Substitutions in a minibinder against a Methyloceanibacter SPOR domain protein

The starting design is a helical minibinder of 93 residues. Its target is a SPOR domain-containing protein from Methyloceanibacter, possibly just one domain of it.

Target sequence: MAEPATETEETQEPAEIAALDPVTLPPAANDGSTRYGIEIGSVAKRDELRPLWREYLTKHAALVAGLQPRRVRAPDNRWRLIAGPFANAQDAEGACSLFKRAERPCAATVYAGDAL

Starting design: GIKISKKELAELKDEHKKYYGKPKSKPYNLYQAYVYLKKKYGSEKSAIEGLAYAYREYKKEKPELEFSSADDFVWSIIYYAEYYNKYIKKKRQ

Predicted starting complex, target first:
């Protein structure tokens, strides 16, 4: 038995990725839409996100008009404020251009996390 | 690079299923997350490594995480996988 050769063949195969298909998700969206957003802040503590969003609503209302906030804990141990959704990546990138001109942080991303 | 084991794949699917009873939705499934990542980052390897990283980061943050839906879970996994491709892959490889 040549076990070393089989170890080098443990590259991820399409069959293993197909195993990610949910067998029990019959309403698996046939048109599952991509959820785009913008990351517009980073704070050390979860409780700091609501004050940050409130600041956006009071001082930058035009920038955040029509957007909904979400929270996500990033791997650098900071909490991110994500706003959205946007219909496409181009709209998210366009919004970020406006944020940056107003000297506010912004990065186009996915509309991830949970409701603030 | 990072690989995802069969055990980790099963655990990721099980964690996703825990949110199926949340508010009704048409959730993005984990295969669709793989396809999204593969298209955006250009390879099966980038997508698989991203998902493996994402699940391991999810496990670290699990006590702090509270998702309202299966779709929110999947998009948050995608966020972590994108974080890998943007910031981690370059530093380690």
């Amino acid at each position: 038995m040549a076990e070393p050769a089989t170890e080098t063949e443990e590259t991820q195969e399409p069959a293993e990725i197909a195993a990610l298909d949910p067998v029990t998700l019959p309403p698996a969206a046939n048109d599952g839409s991509t959820r785009y957003g913008i990351e517009i802040g980073s704070v050390a503590k979860r409780d700091e996100l609501r004050p940050l969003w409130r600041e956006y609503l009071t001082k930058h209302a035009a920038l955040v008009a029509g957007l909904q906030p979400r929270r996500v804990r990033a791997p650098d141990n900071r909490w991110r404020l994500i706003a959205g959704p946007f219909a496409n990546a181009q709209d998210a990138e366009g919004a970020c251009s406006l944020f940056k001109r107003a000297e506010r942080p912004c990065a186009a991303t996915v509309y991830a996390g949970d409701a603030l | 690079g990072i690989k995802i084991s069969k055990k980790e794949l099963a655990e990721l699917k099980d964690e996703h299923k825990k949110y199926y009873g949340k508010p009704k939705s048409k959730p993005y499934n984990l295969y669709q997350a793989y396809v999204y990542l593969k298209k955006k980052y250009g390879s099966e390897k980038s997508a698989i490594e991203g998902l493996a990283y994402a699940y391991r980061e999810y496990k670290k943050e699990k006590p702090e995480l509270e998702f309202s839906s299966a779709d929110d879970f999947v998009w948050s996994i995608i966020y972590y996988a994108e974080y890998y491709n943007k910031y981690i892959k370059k530093k380690r490889q």

The binder's fourth helix lies against the target's strands, around Val72, Ile82 and Val110. Its third helix meets target Arg73 and Pro75, while its first two helices touch the target's N-terminal stretch. All structures and binding outcomes here are computational estimates, and none has been measured. Each variant is compared with the parent sequence, the best design up to that point. Substitutions always refer to the binder.

1. Glutamate 66 to aspartate shortens a loop residue that grazes target Asp114. Predicted binding is reduced. The aspartate makes the same faint contact, so the contacts do not explain the loss. The parent stays.

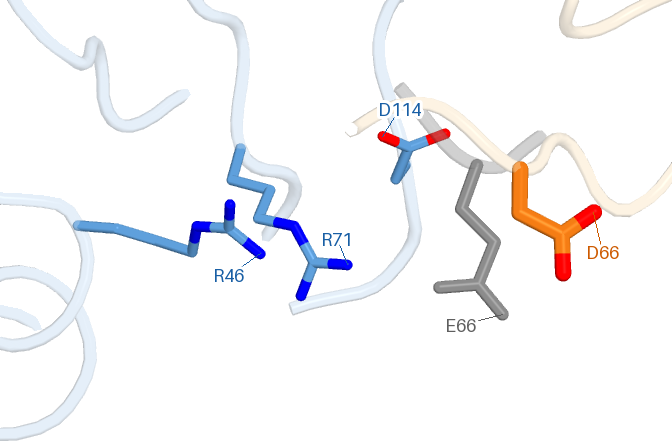
Glutamate 66 to aspartate near target Arg46, Arg71 and Asp114, with the old side chain gray, the new one orange and target residues blue. Only one of the repeated predictions is pictured each time, with dashes for its possible hydrogen bonds; the text goes by what most predictions agree on, which may be fewer bonds.

2. Lysine 86 to glutamine removes a charge from helix 4, where the lysine brushes target Ala108 and Thr109. Predicted binding is unchanged. The glutamine has no lasting contact, suggesting that this edge contributes little. Lysine is kept.

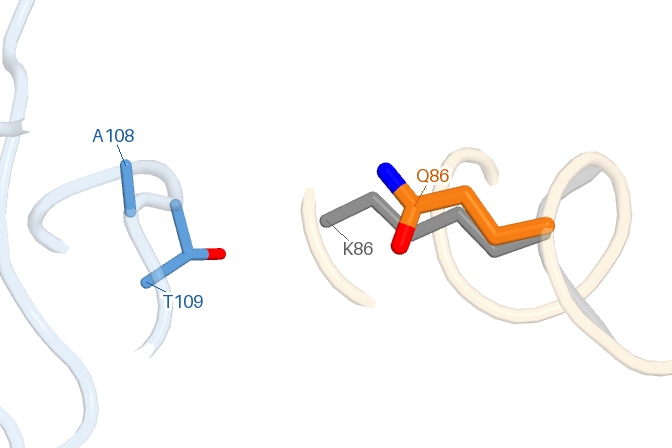
Lysine 86 to glutamine beside target Ala108 and Thr109.

3. This variant combines tyrosine 20 to leucine, leucine 51 to methionine and tyrosine 80 to glutamate. Loop residue Tyr20 rests on target Leu25, and Leu51 in helix 3 has no regular partner. Tyr80 in helix 4 lies against target Pro75 and hydrogen bonds to the backbone of target Arg73. Predicted binding is much weaker, and the binder cannot be placed reliably. Trading a ring on proline for a charge is a plausible cause, though no substitution is isolated. All are dropped.

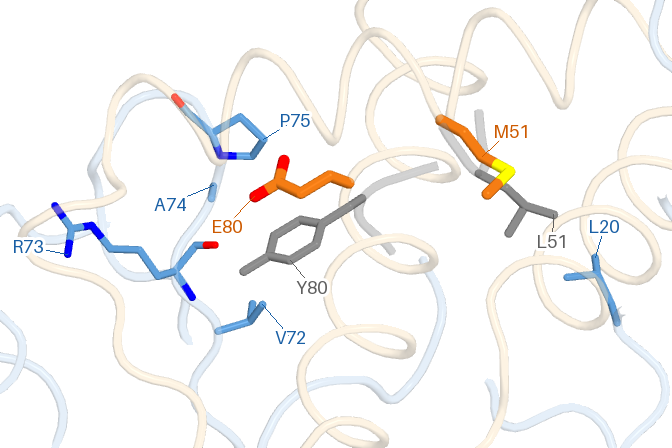
Tyrosine 80 to glutamate and leucine 51 to methionine, overlaid on the parent's pose, with target Leu20, Arg73 and Pro75.

4. Next come lysine 38 to leucine, glutamate 61 to tyrosine and aspartate 71 to arginine. Lys38 in helix 2 makes no sustained contact. Glu61 in helix 3 forms a salt bridge with target Arg73, and Asp71 in helix 4 forms one with target Arg35. Predicted binding improves, and this becomes the parent sequence. Tyr61 packs against target Arg73 and Pro75, hydrogen bonding to the Pro75 backbone and to Asn77. Binder Glu64 takes over the bridge to target Arg73, and binder Glu66 gains one to target Arg71. Leu38 stays clear, and the binder's new Arg71 only skims target Ser33 and Arg35. Broader packing with charge pairing preserved may explain the gain, but the credit belongs to the set.

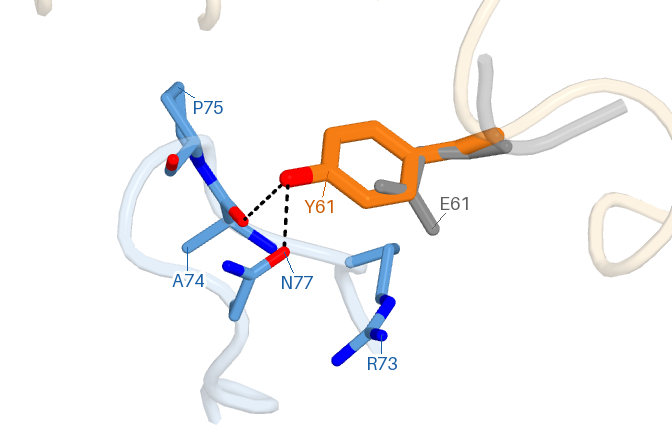
Glutamate 61 to tyrosine among target Arg73, Ala74, Pro75 and Asn77.

5. Serine 76 to glutamine, tyrosine 79 to phenylalanine and tyrosine 83 to methionine all fall in helix 4. Ser76 hydrogen bonds to the backbone of target Gly113, and Tyr83 sits on target Pro75. Tyr79 nestles among target Val72, Ile82, Val110 and Ala112 and hydrogen bonds to target Glu39. Predicted binding falls sharply, leaving no dependable pose. Crowding at 76, the missing hydroxyl at 79 or the missing ring at 83 could each contribute. The parent stands.

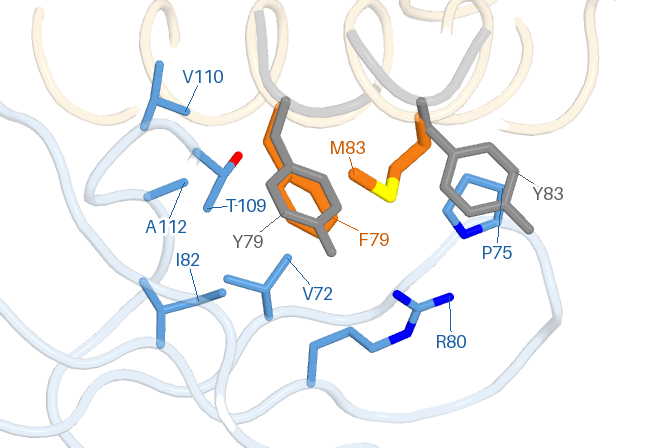
Tyrosine 79 to phenylalanine and tyrosine 83 to methionine, with target Val72, Pro75, Ile82 and Val110.

6. Leucine 30 to alanine trims a helix 2 side chain that leans on target Leu20. Predicted binding is greatly reduced. Alanine hardly reaches that leucine, and binder Lys13 loses its hydrogen bond to the backbone of target Ala19. The leucine's bulk probably supports local packing, and it is retained.

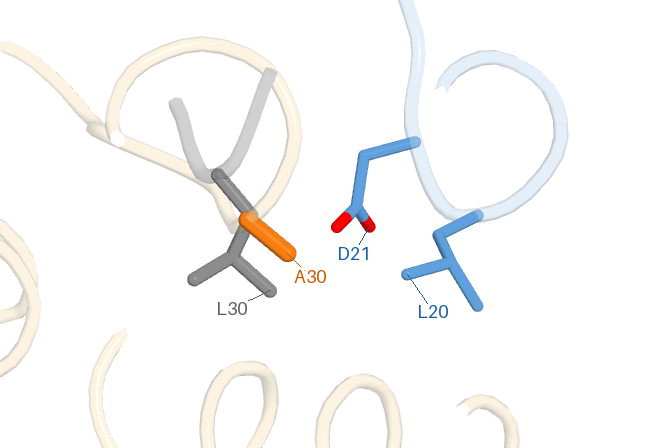
Leucine 30 to alanine near target Leu20 and Asp21.

7. Glutamate 66 to lysine reverses the charge of the loop residue now paired with target Arg71. Predicted binding is weaker. The lysine merely grazes target Asp114, and other contacts disappear, including binder Glu64 against target Trp79. A positive charge likely suits the nearby arginine poorly. Glutamate stays, having outperformed a shorter acid as well.

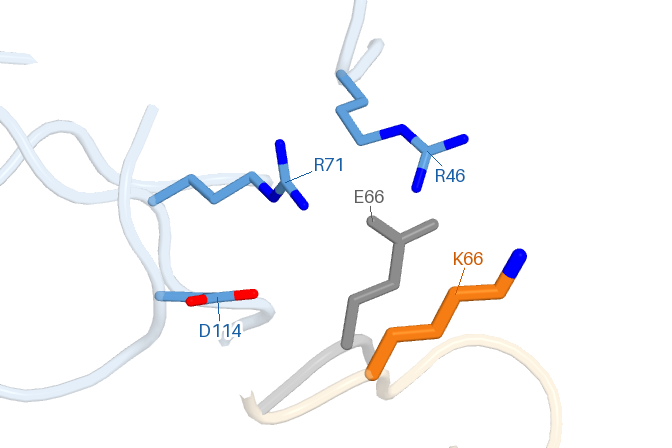
Glutamate 66 to lysine, with target Arg46, Arg71 and Asp114.

8. Two loops change with lysine 24 to glycine and phenylalanine 67 to leucine. Lys24 has no stable target contact, while Phe67 rests on target Gly113 and makes a backbone hydrogen bond to target Asp114. Predicted binding is stronger, and both substitutions carry forward. Gly24 remains off the interface, and Leu67 keeps the packing without the hydrogen bond. Binder Arg71 gains a bond to the backbone of target Tyr111, while binder Ile48 leaves target Ile17. The smaller leucine may let helix 4 settle differently, though the glycine could also matter.

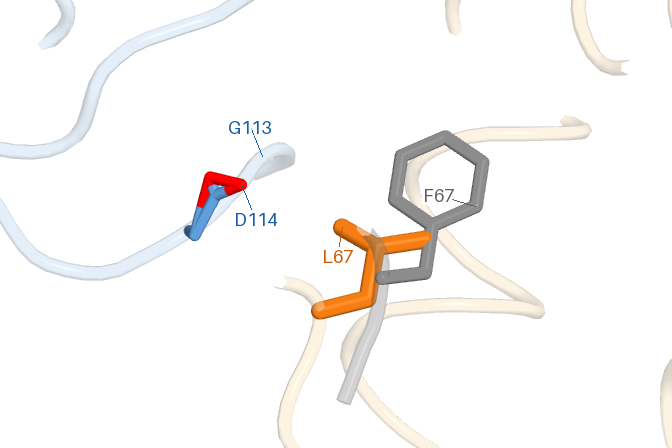
Phenylalanine 67 to leucine beside target Gly113 and Asp114.

9. Histidine 16 to phenylalanine accompanies glutamine 32 to tyrosine. His16 in helix 1 does not engage the target, and Gln32 in helix 2 lightly touches target Leu25 and Ala28. Predicted binding is improved, making this the new parent. Phe16 finds no partner, and Tyr32 only brushes target Leu25 and Arg35. These contacts offer no clear explanation.

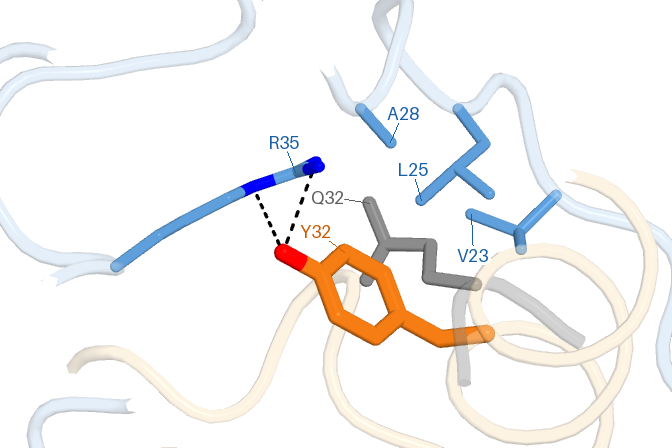
Glutamine 32 to tyrosine near target Val23, Leu25, Ala28 and Arg35.

10. Tyrosine 20 to asparagine is paired with tyrosine 79 to valine. Tyr20 now just skims target Asp21, whereas Tyr79 still occupies the hydrophobic patch and bonds to target Glu39. Predicted binding drops steeply, with no trustworthy placement. Valine is probably too short to fill the patch and cannot supply that hydrogen bond, though position 20 may contribute. Both are discarded.

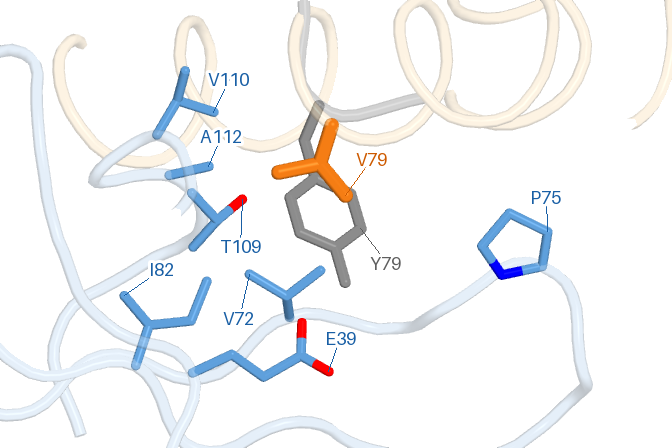
Tyrosine 79 to valine, overlaid on the parent's pose, with target Glu39, Val72, Ile82 and Val110.

11. This variant has tyrosine 20 to histidine and arginine 71 to valine. Tyr20 has only its light contact with target Asp21. Binder Arg71, although close to the like-charged target Arg70, packs against target Tyr111 and hydrogen bonds to the backbones of target Thr34 and Tyr111. Predicted binding is far weaker. The pose moves, His20 makes no steady contact, and Val71 rests on target Arg35. Binder Tyr61 also loses its bond to the target Pro75 backbone. Arginine's reach and hydrogen bond donors may be what is missed, although the histidine is not ruled out. The parent remains.

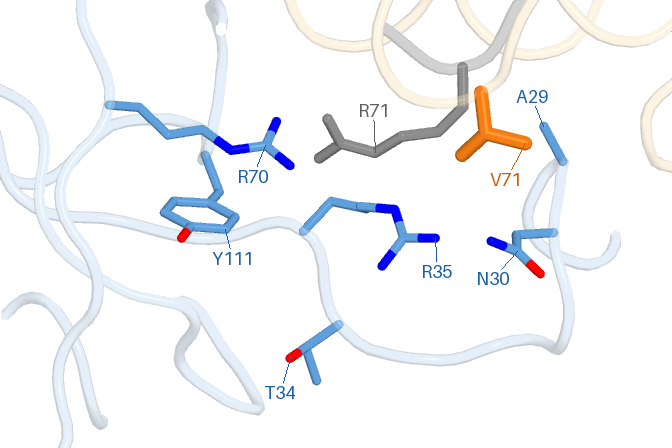
Arginine 71 to valine, with target Thr34, Arg35, Arg70 and Tyr111.

12. Glutamate 57 to methionine alters a helix 3 residue lying against target Pro75. Predicted binding improves, and the methionine joins the parent sequence. It covers the same proline, while binder Tyr61 gains a hydrogen bond to the backbone of target Asn77 and binder Leu67 gains a backbone bond to target Asp114. A nonpolar side chain likely suits the proline ring better than a carboxylate, which is costly to shield from water.

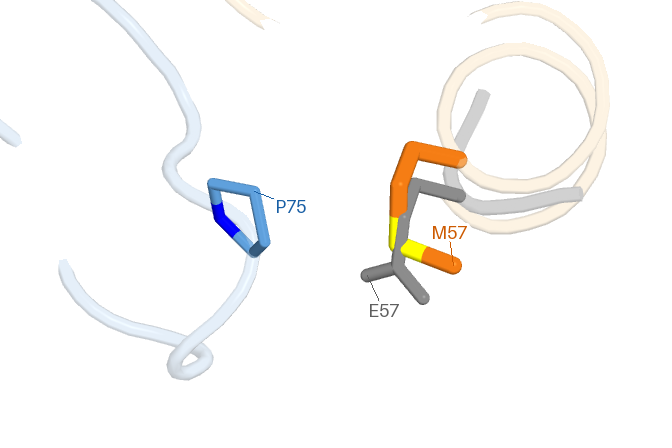
Glutamate 57 to methionine against target Pro75.

13. Glutamate 64 to leucine comes with tyrosine 79 to isoleucine. Glu64 in helix 3 forms a salt bridge with target Arg73 and touches target Trp79, and binder Tyr79 holds its patch beside target Glu39. Predicted binding is much reduced, and no reliable pose emerges. Both replacements remove polar interactions, so hydrophobicity alone seems insufficient at one or both sites. Neither is kept.

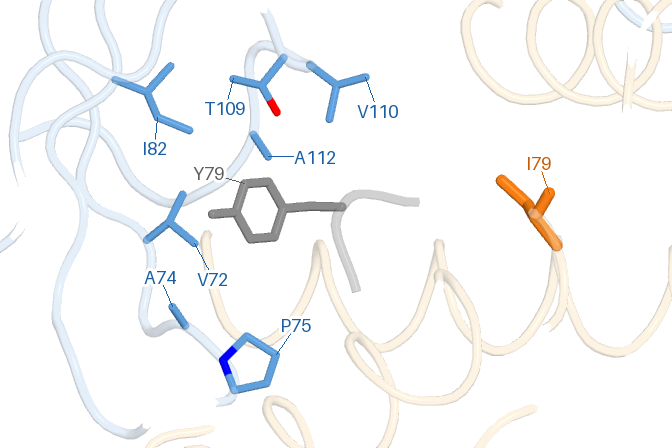
Tyrosine 79 to isoleucine, overlaid on the parent's pose, with target Val72, Ile82, Val110 and Ala112.

14. Leucine 9 to isoleucine is combined with tyrosine 83 to lysine. Leu9 in helix 1 no longer has a consistent contact, while Tyr83 lies on target Pro75. Predicted binding weakens greatly, and the binder's position becomes uncertain. Losing the ring against proline is the likelier cause, though isoleucine could disturb helix 1. The parent is retained.

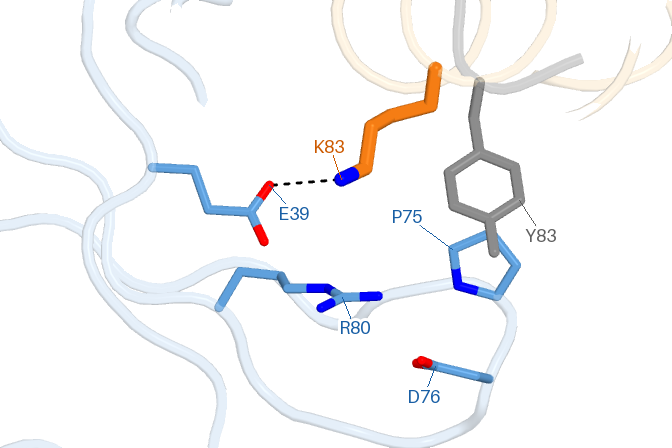
Tyrosine 83 to lysine, with target Glu39, Pro75, Asp76 and Arg80.

15. Here the substitutions are lysine 6 to tyrosine, tyrosine 31 to valine and glutamate 82 to phenylalanine. Lys6 in helix 1 meets target Glu10, Tyr31 in helix 2 meets target Pro26, and Glu82 in helix 4 grazes target Thr109 and Val110. Predicted binding is reduced. In a shifted pose, Tyr6 contacts target Glu13, Val31 target Leu20, and Phe82 target Val110. Each finds a partner, so the contacts leave the loss unexplained. The set is dropped.

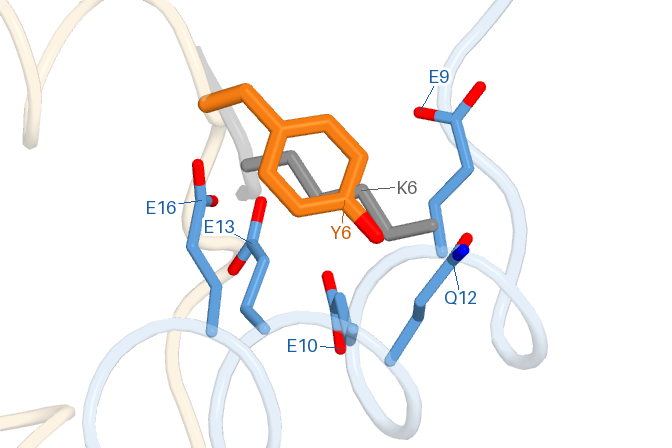
Lysine 6 to tyrosine near target Glu10, Gln12 and Glu13.

16. Lysine 6 to methionine, on its own, removes the charge beside target Glu10. Predicted binding holds level. The pose shifts, the methionine brushes target Glu7, and binder Tyr31 picks up target Leu20. The charge seems dispensable, but without a gain the lysine stays.

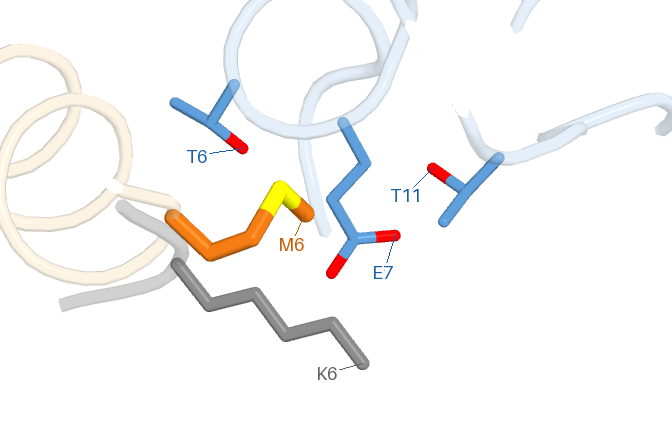
Lysine 6 to methionine, with the parent overlaid on the variant's pose, near target Thr6, Glu7 and Thr11.

17. Tyrosine 53 to leucine replaces a helix 3 ring that packs against target Pro75. Predicted binding is far weaker. The leucine loses that contact, and the hydrogen bonds gained alongside Met57 disappear. Aromatic faces pack well against proline, and leucine probably lacks the reach and shape needed. Tyrosine is kept.

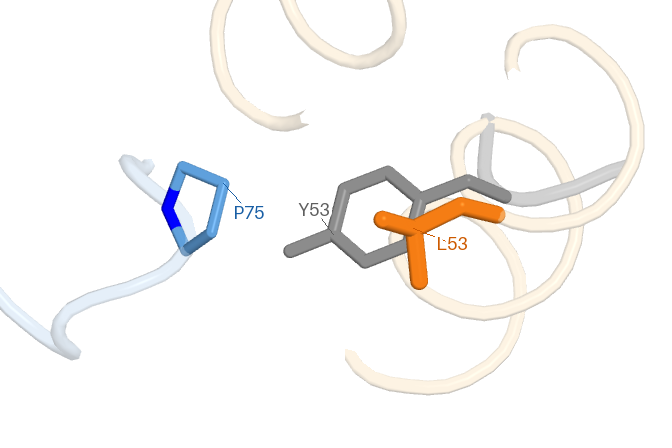
Tyrosine 53 to leucine beside target Pro75.

18. Lysine 13 to glycine is made together with tyrosine 61 to phenylalanine. Lys13 in helix 1 now lacks a steady partner. Tyr61 packs against target Arg73, Pro75 and Asn77 and hydrogen bonds to the latter two. Predicted binding is essentially unchanged. The pose shifts, Gly13 makes no contact, and Phe61 covers target Arg73, Ala74 and Pro75 without hydrogen bonds. This suggests that the ring matters more than its hydroxyl. The parent stays.

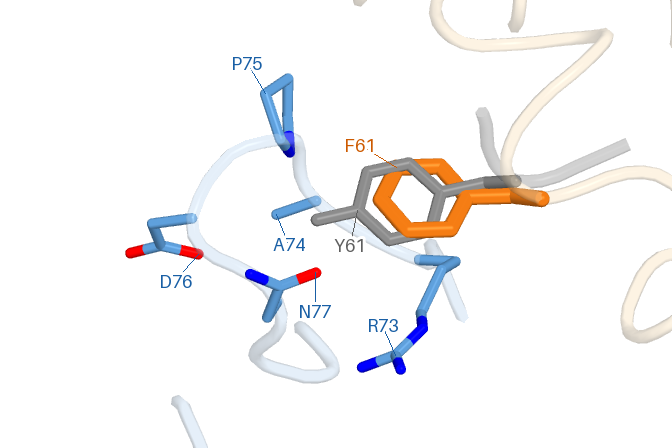
Tyrosine 61 to phenylalanine among target Arg73, Ala74, Pro75 and Asn77.

The best design is variant 12, which differs from the start at Phe16, Gly24, Tyr32, Leu38, Met57, Tyr61, Leu67 and Arg71. Its predicted binding is much stronger than the starting design's, and its interface is modelled with confidence.

Final sequence: GIKISKKELAELKDEFKKYYGKPGSKPYNLYYAYVYLLKKYGSEKSAIEGLAYAYRMYKKYKPELELSSARDFVWSIIYYAEYYNKYIKKKRQ

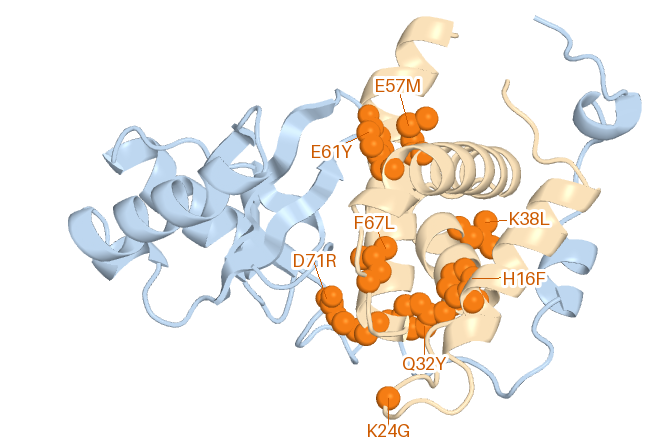
The final complex, with the target pale blue, the binder pale orange and the substituted side chains as orange spheres.

The predictions favor a binder that surrounds target Pro75 with rings and nonpolar side chains: tyrosines at binder positions 53, 80 and 83, methionine at 57 and an aromatic residue at 61. They also favor binder Tyr79, which fills the patch at target Val72, Ile82, Val110 and Ala112 while reaching target Glu39. Every variant replacing it fares much worse, though each carries other substitutions too.

Around this core, the favored design pairs binder Glu64 with target Arg73, binder Glu66 with target Arg46 and Arg71, and binder Asp72 with target Arg70. Binder Ser76 and Arg71 bond to the target's backbone, and binder Trp75 and Ile78 cover target Val110. Positions 6 and 86 appear more tolerant. The predictions argue against putting charges on the target's Pro75, removing the rings around it, shortening or reversing the acid at binder position 66, and shrinking binder Leu30 to alanine.